Substitutions in a nanobody against a Hymenobacter TonB family protein

The target is a TonB family protein from Hymenobacter, possibly a single domain of it. The site combines an exposed strand near its C-terminus with the neighbouring helices and loops.

Target sequence: MQQDSMRAALFWSKTPLLKRGIGQRFERKQLIPEDNTYFSYIARMISFPVEAMRAMTEGTVTMRLTIDAAGRVVDSKLVESTIPTGAAGEASMVQQAQCVLRQVRFEPSTGGSEEVLRVSYAVN

Starting nanobody: QVQLVESGGGLVQAGGSLRLSCAASGFTVDDNFIHWYRQAPGKEREWVAAIDADGGTTHYADSVKGRFTISRDNAKNTVYLQMNSLKPEDTAVYYCNVVLYEHALTLKQYWGQGTQVTVSA

Computed backbone of the complex, before any changes:
Amino acid sequence: MQQDSMRAALFWSKTPLLKRGIGQRFERKQLIPEDNTYFSYIARMISFPVEAMRAMTEGTVTMRLTIDAAGRVVDSKLVESTIPTGAAGEASMVQQAQCVLRQVRFEPSTGGSEEVLRVSYAVN
Amino acid sequence: QVQLVESGGGLVQAGGSLRLSCAASGFTVDDNFIHWYRQAPGKEREWVAAIDADGGTTHYADSVKGRFTISRDNAKNTVYLQMNSLKPEDTAVYYCNVVLYEHALTLKQYWGQGTQVTVSA
């Protein structure tokens, strides 16, 4: 059985709290240093699925996260996928992105919010 | 910038040994999960072995366990696959692979060009 990088990434001992608005800051090219640190952590938790690696499948998965006042992700919806329909590993790539993004935590706030985040799977 | 170059393939008799090398540039092998894959004619690419970043824990496909050993030399930034007790079914092009994370949530696979291993009966 192939070992996936998610197990290696879960080896890290502490999950930082994300500042709300990170999705908007990314789209405006206004990420702060804390955002980059957390993106680096999240990326290491995502596994490139084996079937996708074998077939060199690429694309992006855009997820809308619903976050409660406590900072927990309480829902996630696929907004867009550019991975070719039916491509090897497509379902697993979406599932990996969703699984990892549901584990992220945000700083508490006075109310709920939404974040749009994009995971990119690329091949050189 | 990022590059993986495999070498060490060749023709060998069944029962023989080869050592493959994967020379890396643009990243360090001790900070990343490095994989070997292989692809036989007419078949899909299959995972063979991996060495992880922390502590260098090694992982193997059942079909090669006990016969193949993955290792690395951090000073040479190179990963090796020692292949012993080779069988004709090990005949394939062998590729090394790394997944690097890039700015934001980007995971990017890098593959070498591959090295041919042919095991004759």

The interfaces here are computer models, and every effect on binding is predicted from them rather than measured. Numbering is sequential along each chain, with no antibody scheme.

At the start, the nanobody's CDR3 runs alongside that strand, with L105, L107 and Q109 making backbone hydrogen bonds to target S120, A122 and N124. Their side chains meet a hydrophobic surface that includes target F39, I46, F48 and M53, while framework E44 forms a salt bridge with target R54. Each round modifies the best design so far, the incumbent.

Round 1 combines A53→P in CDR2 with L105→I in CDR3, and predicted binding is stronger. Binder position 53 has no persistent target contact either way. I105 keeps leucine's backbone bond and its packing against target F39, I42, A43 and V119, losing only R118. A β-branched residue may suit the strand pairing, or proline may stiffen CDR2, but their contributions cannot be separated. Both are carried forward.

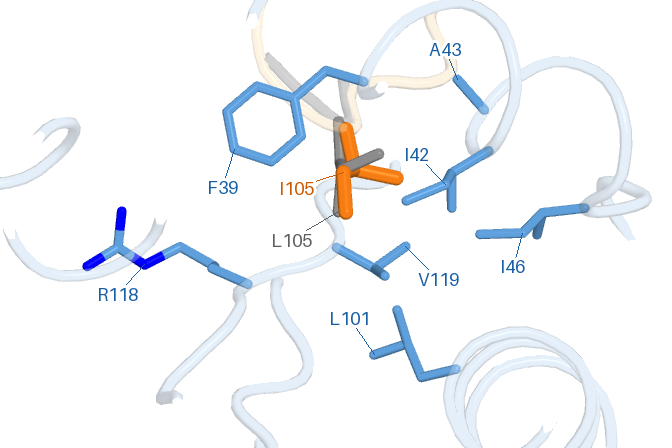
L105→I, with the old side chain gray, the new one orange and target residues, including F39, I42, A43 and V119, blue. Dashes in these pictures mark polar contacts in a single prediction; the description keeps to bonds found in a majority of the models.

In round 2, Y101→D in CDR3 is predicted to weaken binding. Tyrosine lies against target A43 and R44. Aspartate keeps A43 and hydrogen-bonds to target S40 but loses R44, and binder L107 parts from target F48. The new bond apparently does not repay the lost packing, so tyrosine stays.

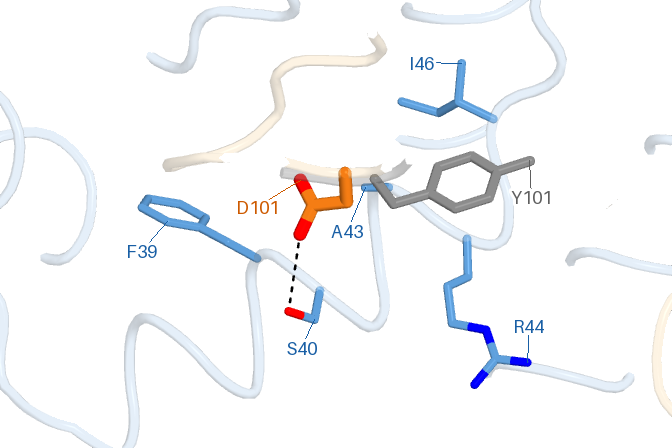
Y101→D beside target S40, A43 and R44.

Round 3 tries L107→Y, which is predicted to be very damaging. Leucine sits against target A43, I46 and F48 in the middle of the paired strand, whereas the tyrosine variant cannot be placed reliably on the target. Its ring is probably too large for this space.

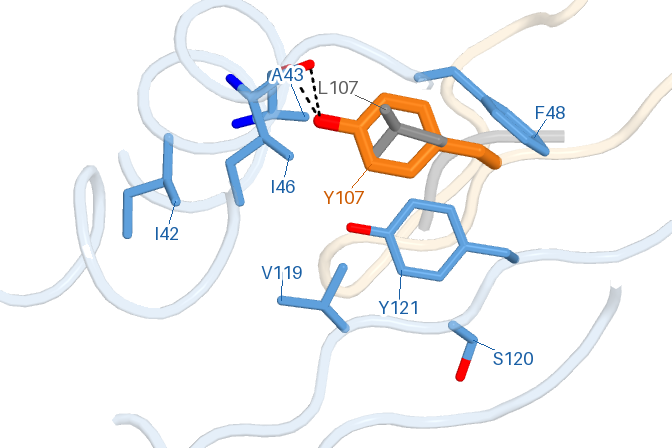
L107→Y among target A43, I46, F48 and Y121.

With Q109→W and Y110→H in round 4, predicted binding is much weaker. In the incumbent, Q109 contacts target F48, M53 and V123, and Y110 rests on target N124. The variant has no dependable binding arrangement. Crowding by tryptophan is plausible, though either substitution could be responsible.

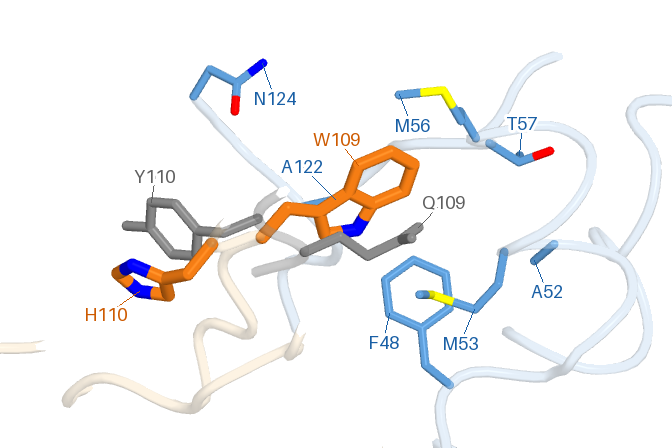
Q109→W and Y110→H near target F48, M53 and N124.

Y101→K, in round 5, is predicted to be tolerated, with binding about unchanged. Lysine keeps target A43, gives up R44 and hydrogen-bonds to the backbone of target A43 and I46. Its long chain and amino group may compensate for the ring, but with no clear gain the incumbent stands.

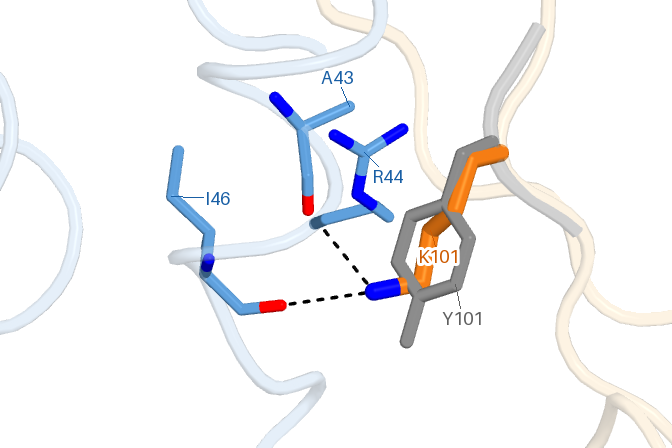
Y101→K with target A43, R44 and I46.

Round 6 makes T106→A and is predicted to weaken binding greatly. Threonine touches only target S120, yet the alanine variant yields no trustworthy complex. That contact hardly explains so large an effect. Threonine favors extended backbones more than alanine does, so it may help hold CDR3 in shape.

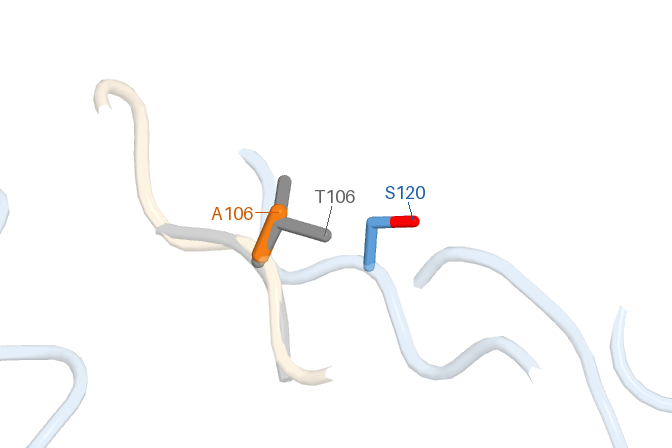
T106→A opposite target S120.

In round 7, V99→Y makes predicted binding much weaker. Valine, early in CDR3, fits against target F48 and M53, and with tyrosine the nanobody's placement becomes uncertain. Either the bulk or the hydroxyl could be unwelcome on this nonpolar patch.

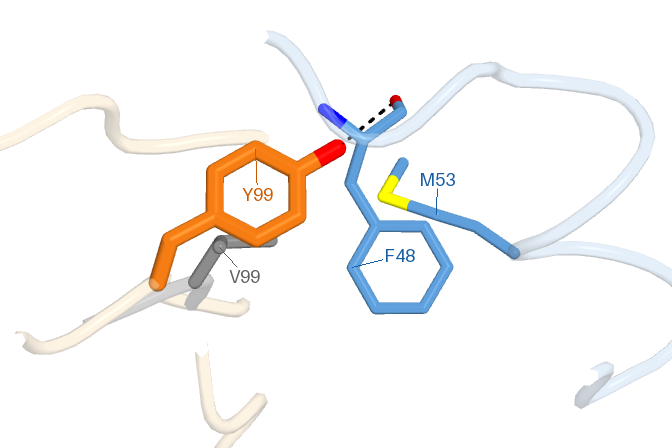
V99→Y facing target F48 and M53.

Round 8 tests V99→F, and this too is predicted to be severely damaging. Again no reliable arrangement replaces valine's packing on target F48 and M53. Since phenylalanine lacks the hydroxyl, ring size is the likelier problem, and valine remains.

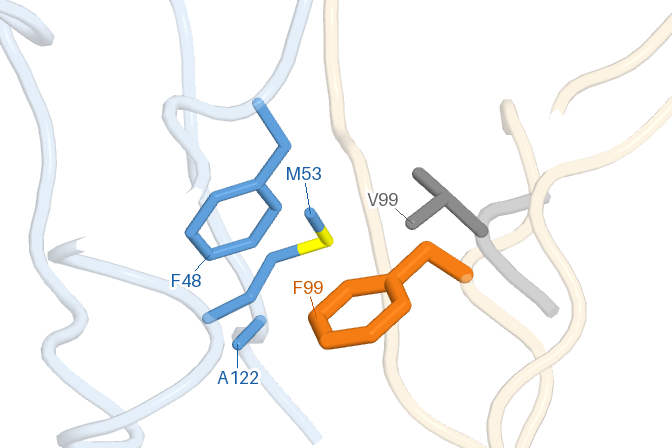
V99→F near target F48, M53 and A122.

Y110→F in round 9 gives weaker predicted binding. Both rings lie against target N124, so the contacts do not explain the difference. The hydroxyl may simply suit the polar surroundings at the end of the target chain.

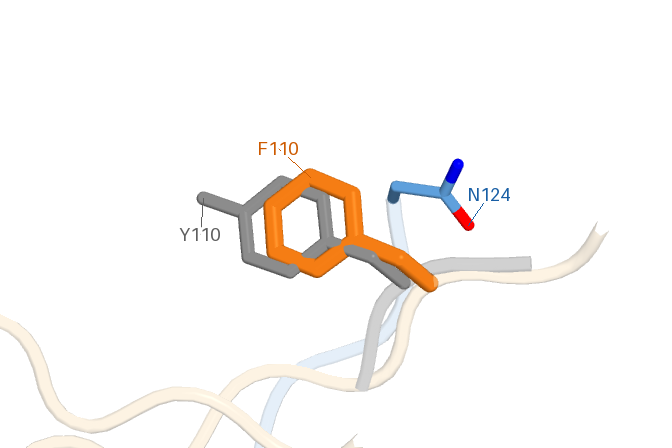
Y110→F beside target N124.

Round 10 pairs T106→L with Q109→M and is predicted to weaken binding. Leucine still touches target S120, and methionine keeps target F48, M53 and V123. However, target N124 loses both its backbone bond to binder position 109 and its contact with binder Y110. New framework contacts, from Y37 to target M53 and M56 and from W47 to target R54, seem not to offset this loosened strand end. Neither substitution is kept.

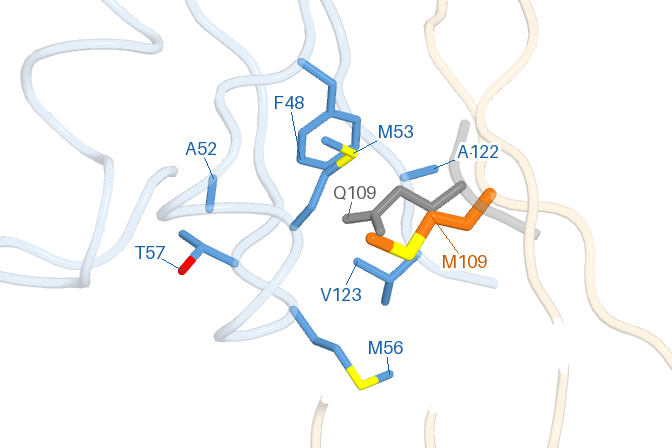
Q109→M among target F48, M53, A122 and V123.

In round 11, Y110→T is predicted to be damaging. The shorter threonine only grazes target N124, where tyrosine packs against it, which suggests that reach matters here.

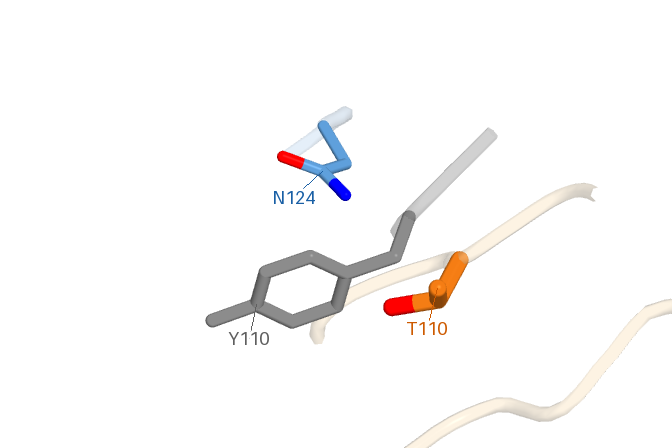
Y110→T next to target N124.

Round 12 introduces L107→I, which is predicted to be advantageous. Isoleucine retains target I46 and F48 and the backbone bonds to S120 and A122, while trading target A43 for Y121. Branching nearer the backbone may favor the strand and direct the same hydrophobic volume toward its partner. This design becomes the incumbent.

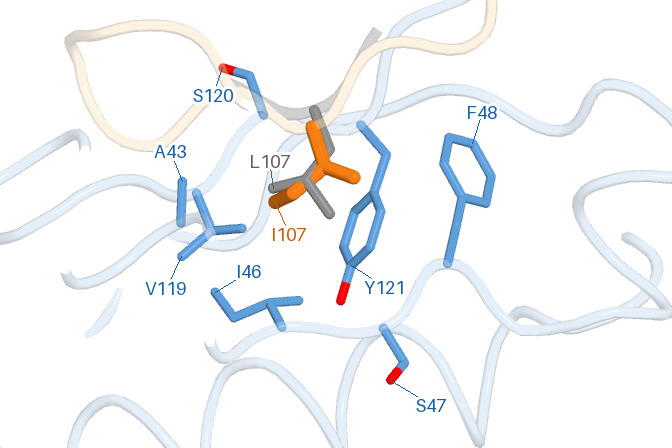
L107→I amid target A43, I46, F48 and Y121.

Y101→M and K108→R come together in round 13, and predicted binding is weaker. Methionine preserves packing on target A43 and R44 but lacks the hydrogen bond that Y101 now makes to target R7. Arginine keeps target A122 and exchanges N124 for V123. Binder Y37 gains target M53, but binder V99 loses it, and I107 loses target F48 and Y121. These scattered losses cannot be assigned to either substitution alone.

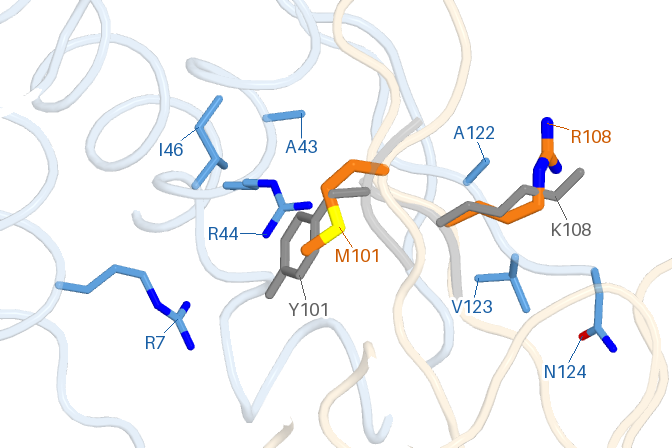
Y101→M and K108→R with target R7, R44, A122 and N124.

In round 14, Q109→G is predicted to strengthen binding. Glycine surrenders glutamine's packing on target F48, M53 and V123 but keeps the backbone bonds to A122 and N124. Binder N97 and W111 now reach target M53, and Y37 reaches target R54, although V99 loses target M53 and I107 loses target Y121. Removing the side chain may let the nanobody's body settle closer to the helix. G109 joins the incumbent.

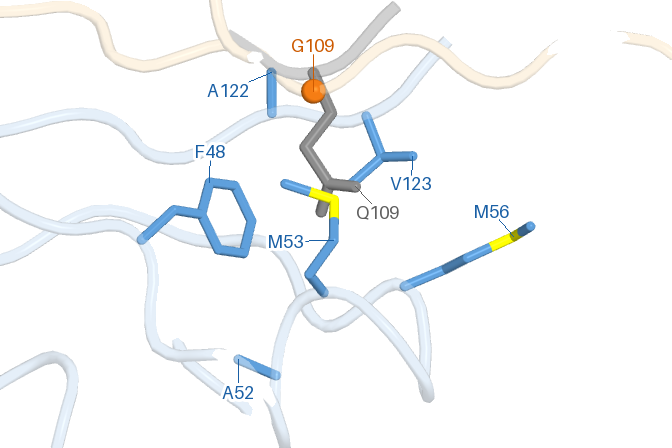
Q109→G near target F48, M53 and V123.

Round 15 makes K108→T, and predicted binding weakens. Lysine stretches along target A122, V123 and N124, while threonine reaches only A122. Binder W111's hydrogen bond to target N124 becomes a backbone-to-backbone one, and Y37 loses target R54. Length seems to matter more here than β-branching, and lysine stays.

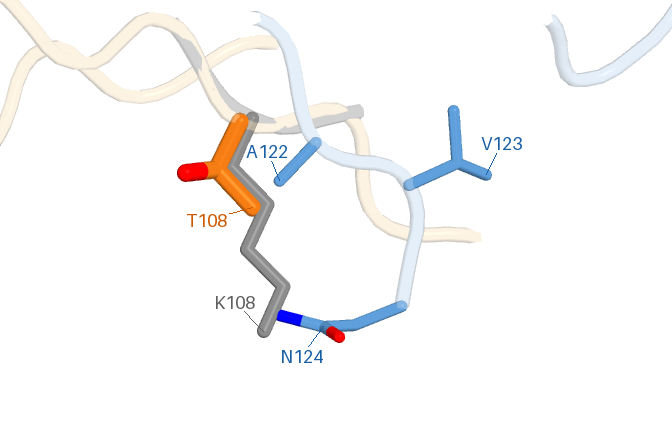
K108→T along target A122, V123 and N124.

Y101→F with G109→Y, in round 16, is predicted to be highly damaging, and no credible complex emerges. Phenylalanine cannot supply tyrosine's side-chain bond to target R7, and a ring at binder position 109 would need room beside the backbone pairing with target A122 and N124. Either or both could matter.

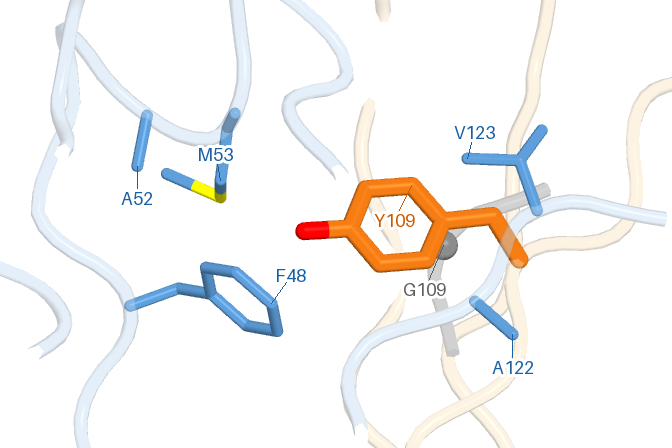
G109→Y beside target F48, M53 and V123.

Round 17 tries V99→I, which is predicted to be tolerated, without clear gain or loss. Contact shifts from target F48 to M53, apparently an even exchange for a small branched side chain. The incumbent keeps valine.

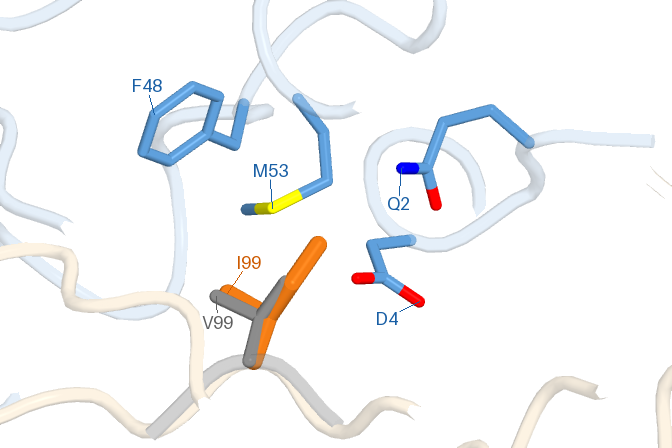
V99→I with target Q2, D4, F48 and M53.

In round 18, H59→W in CDR2 and G109→M leave predicted binding much weaker. Binder position 59 makes no lasting target contact in either form. Methionine keeps the backbone bonds and adds packing on target F48, M53 and V123, and binder Y37 gains target M53. Yet N97 loses target M53, K108 loses target V123, and W111 loses its bond to target N124. Refilling this space may displace more useful contacts, though an indirect effect of tryptophan cannot be excluded.

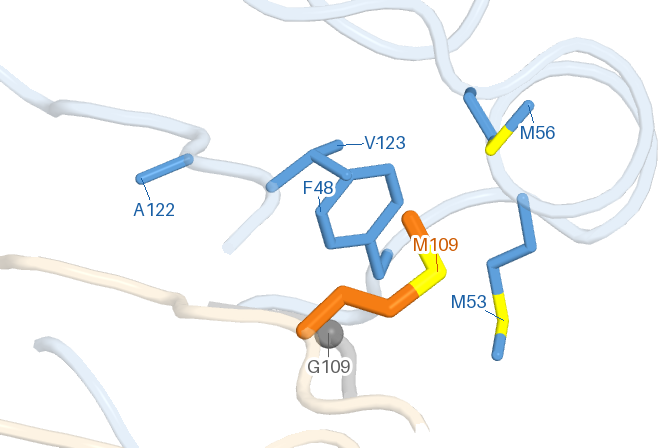
G109→M among target F48, M53, M56 and V123.

The best design overall comes from round 14 and carries A53→P, L105→I, L107→I and Q109→G. Its predicted binding is much stronger than that of the starting nanobody, and its interface is modelled with confidence.

Final nanobody: QVQLVESGGGLVQAGGSLRLSCAASGFTVDDNFIHWYRQAPGKEREWVAAIDPDGGTTHYADSVKGRFTISRDNAKNTVYLQMNSLKPEDTAVYYCNVVLYEHAITIKGYWGQGTQVTVSA

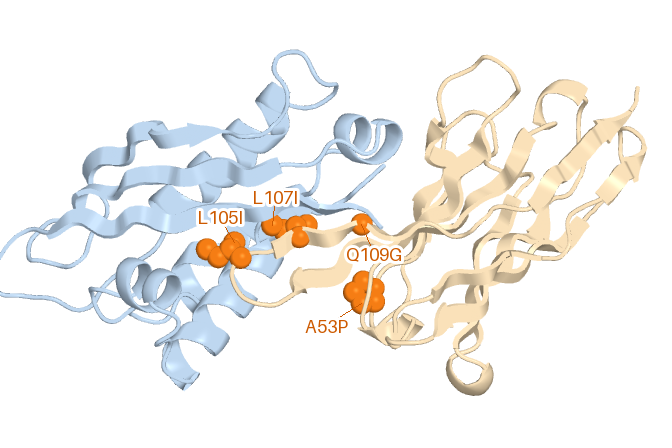
The final complex, with the target pale blue, the binder pale orange and side chains that differ from the start as orange spheres.

Against this target, the predictions favor a CDR3 whose backbone at 105, 107 and 109 pairs with target S120, A122 and N124, supported by framework contacts around target M53 and R54. On the binder's hydrophobic face they favor compact, branched side chains: isoleucine at 107, valine or isoleucine at 99, and isoleucine at 105, though that was introduced only alongside P53. At 109, glycine is preferred to glutamine. Between these positions they favor threonine at 106, a long lysine at 108 and tyrosine at 110, while 101 accepts tyrosine or lysine.

The predictions argue against aromatic rings at binder positions 99 and 107, aspartate at 101, alanine at 106, threonine at 108, and phenylalanine or threonine at 110. Methionine and aromatics at 109 also look unfavorable, although each was tried only with another substitution.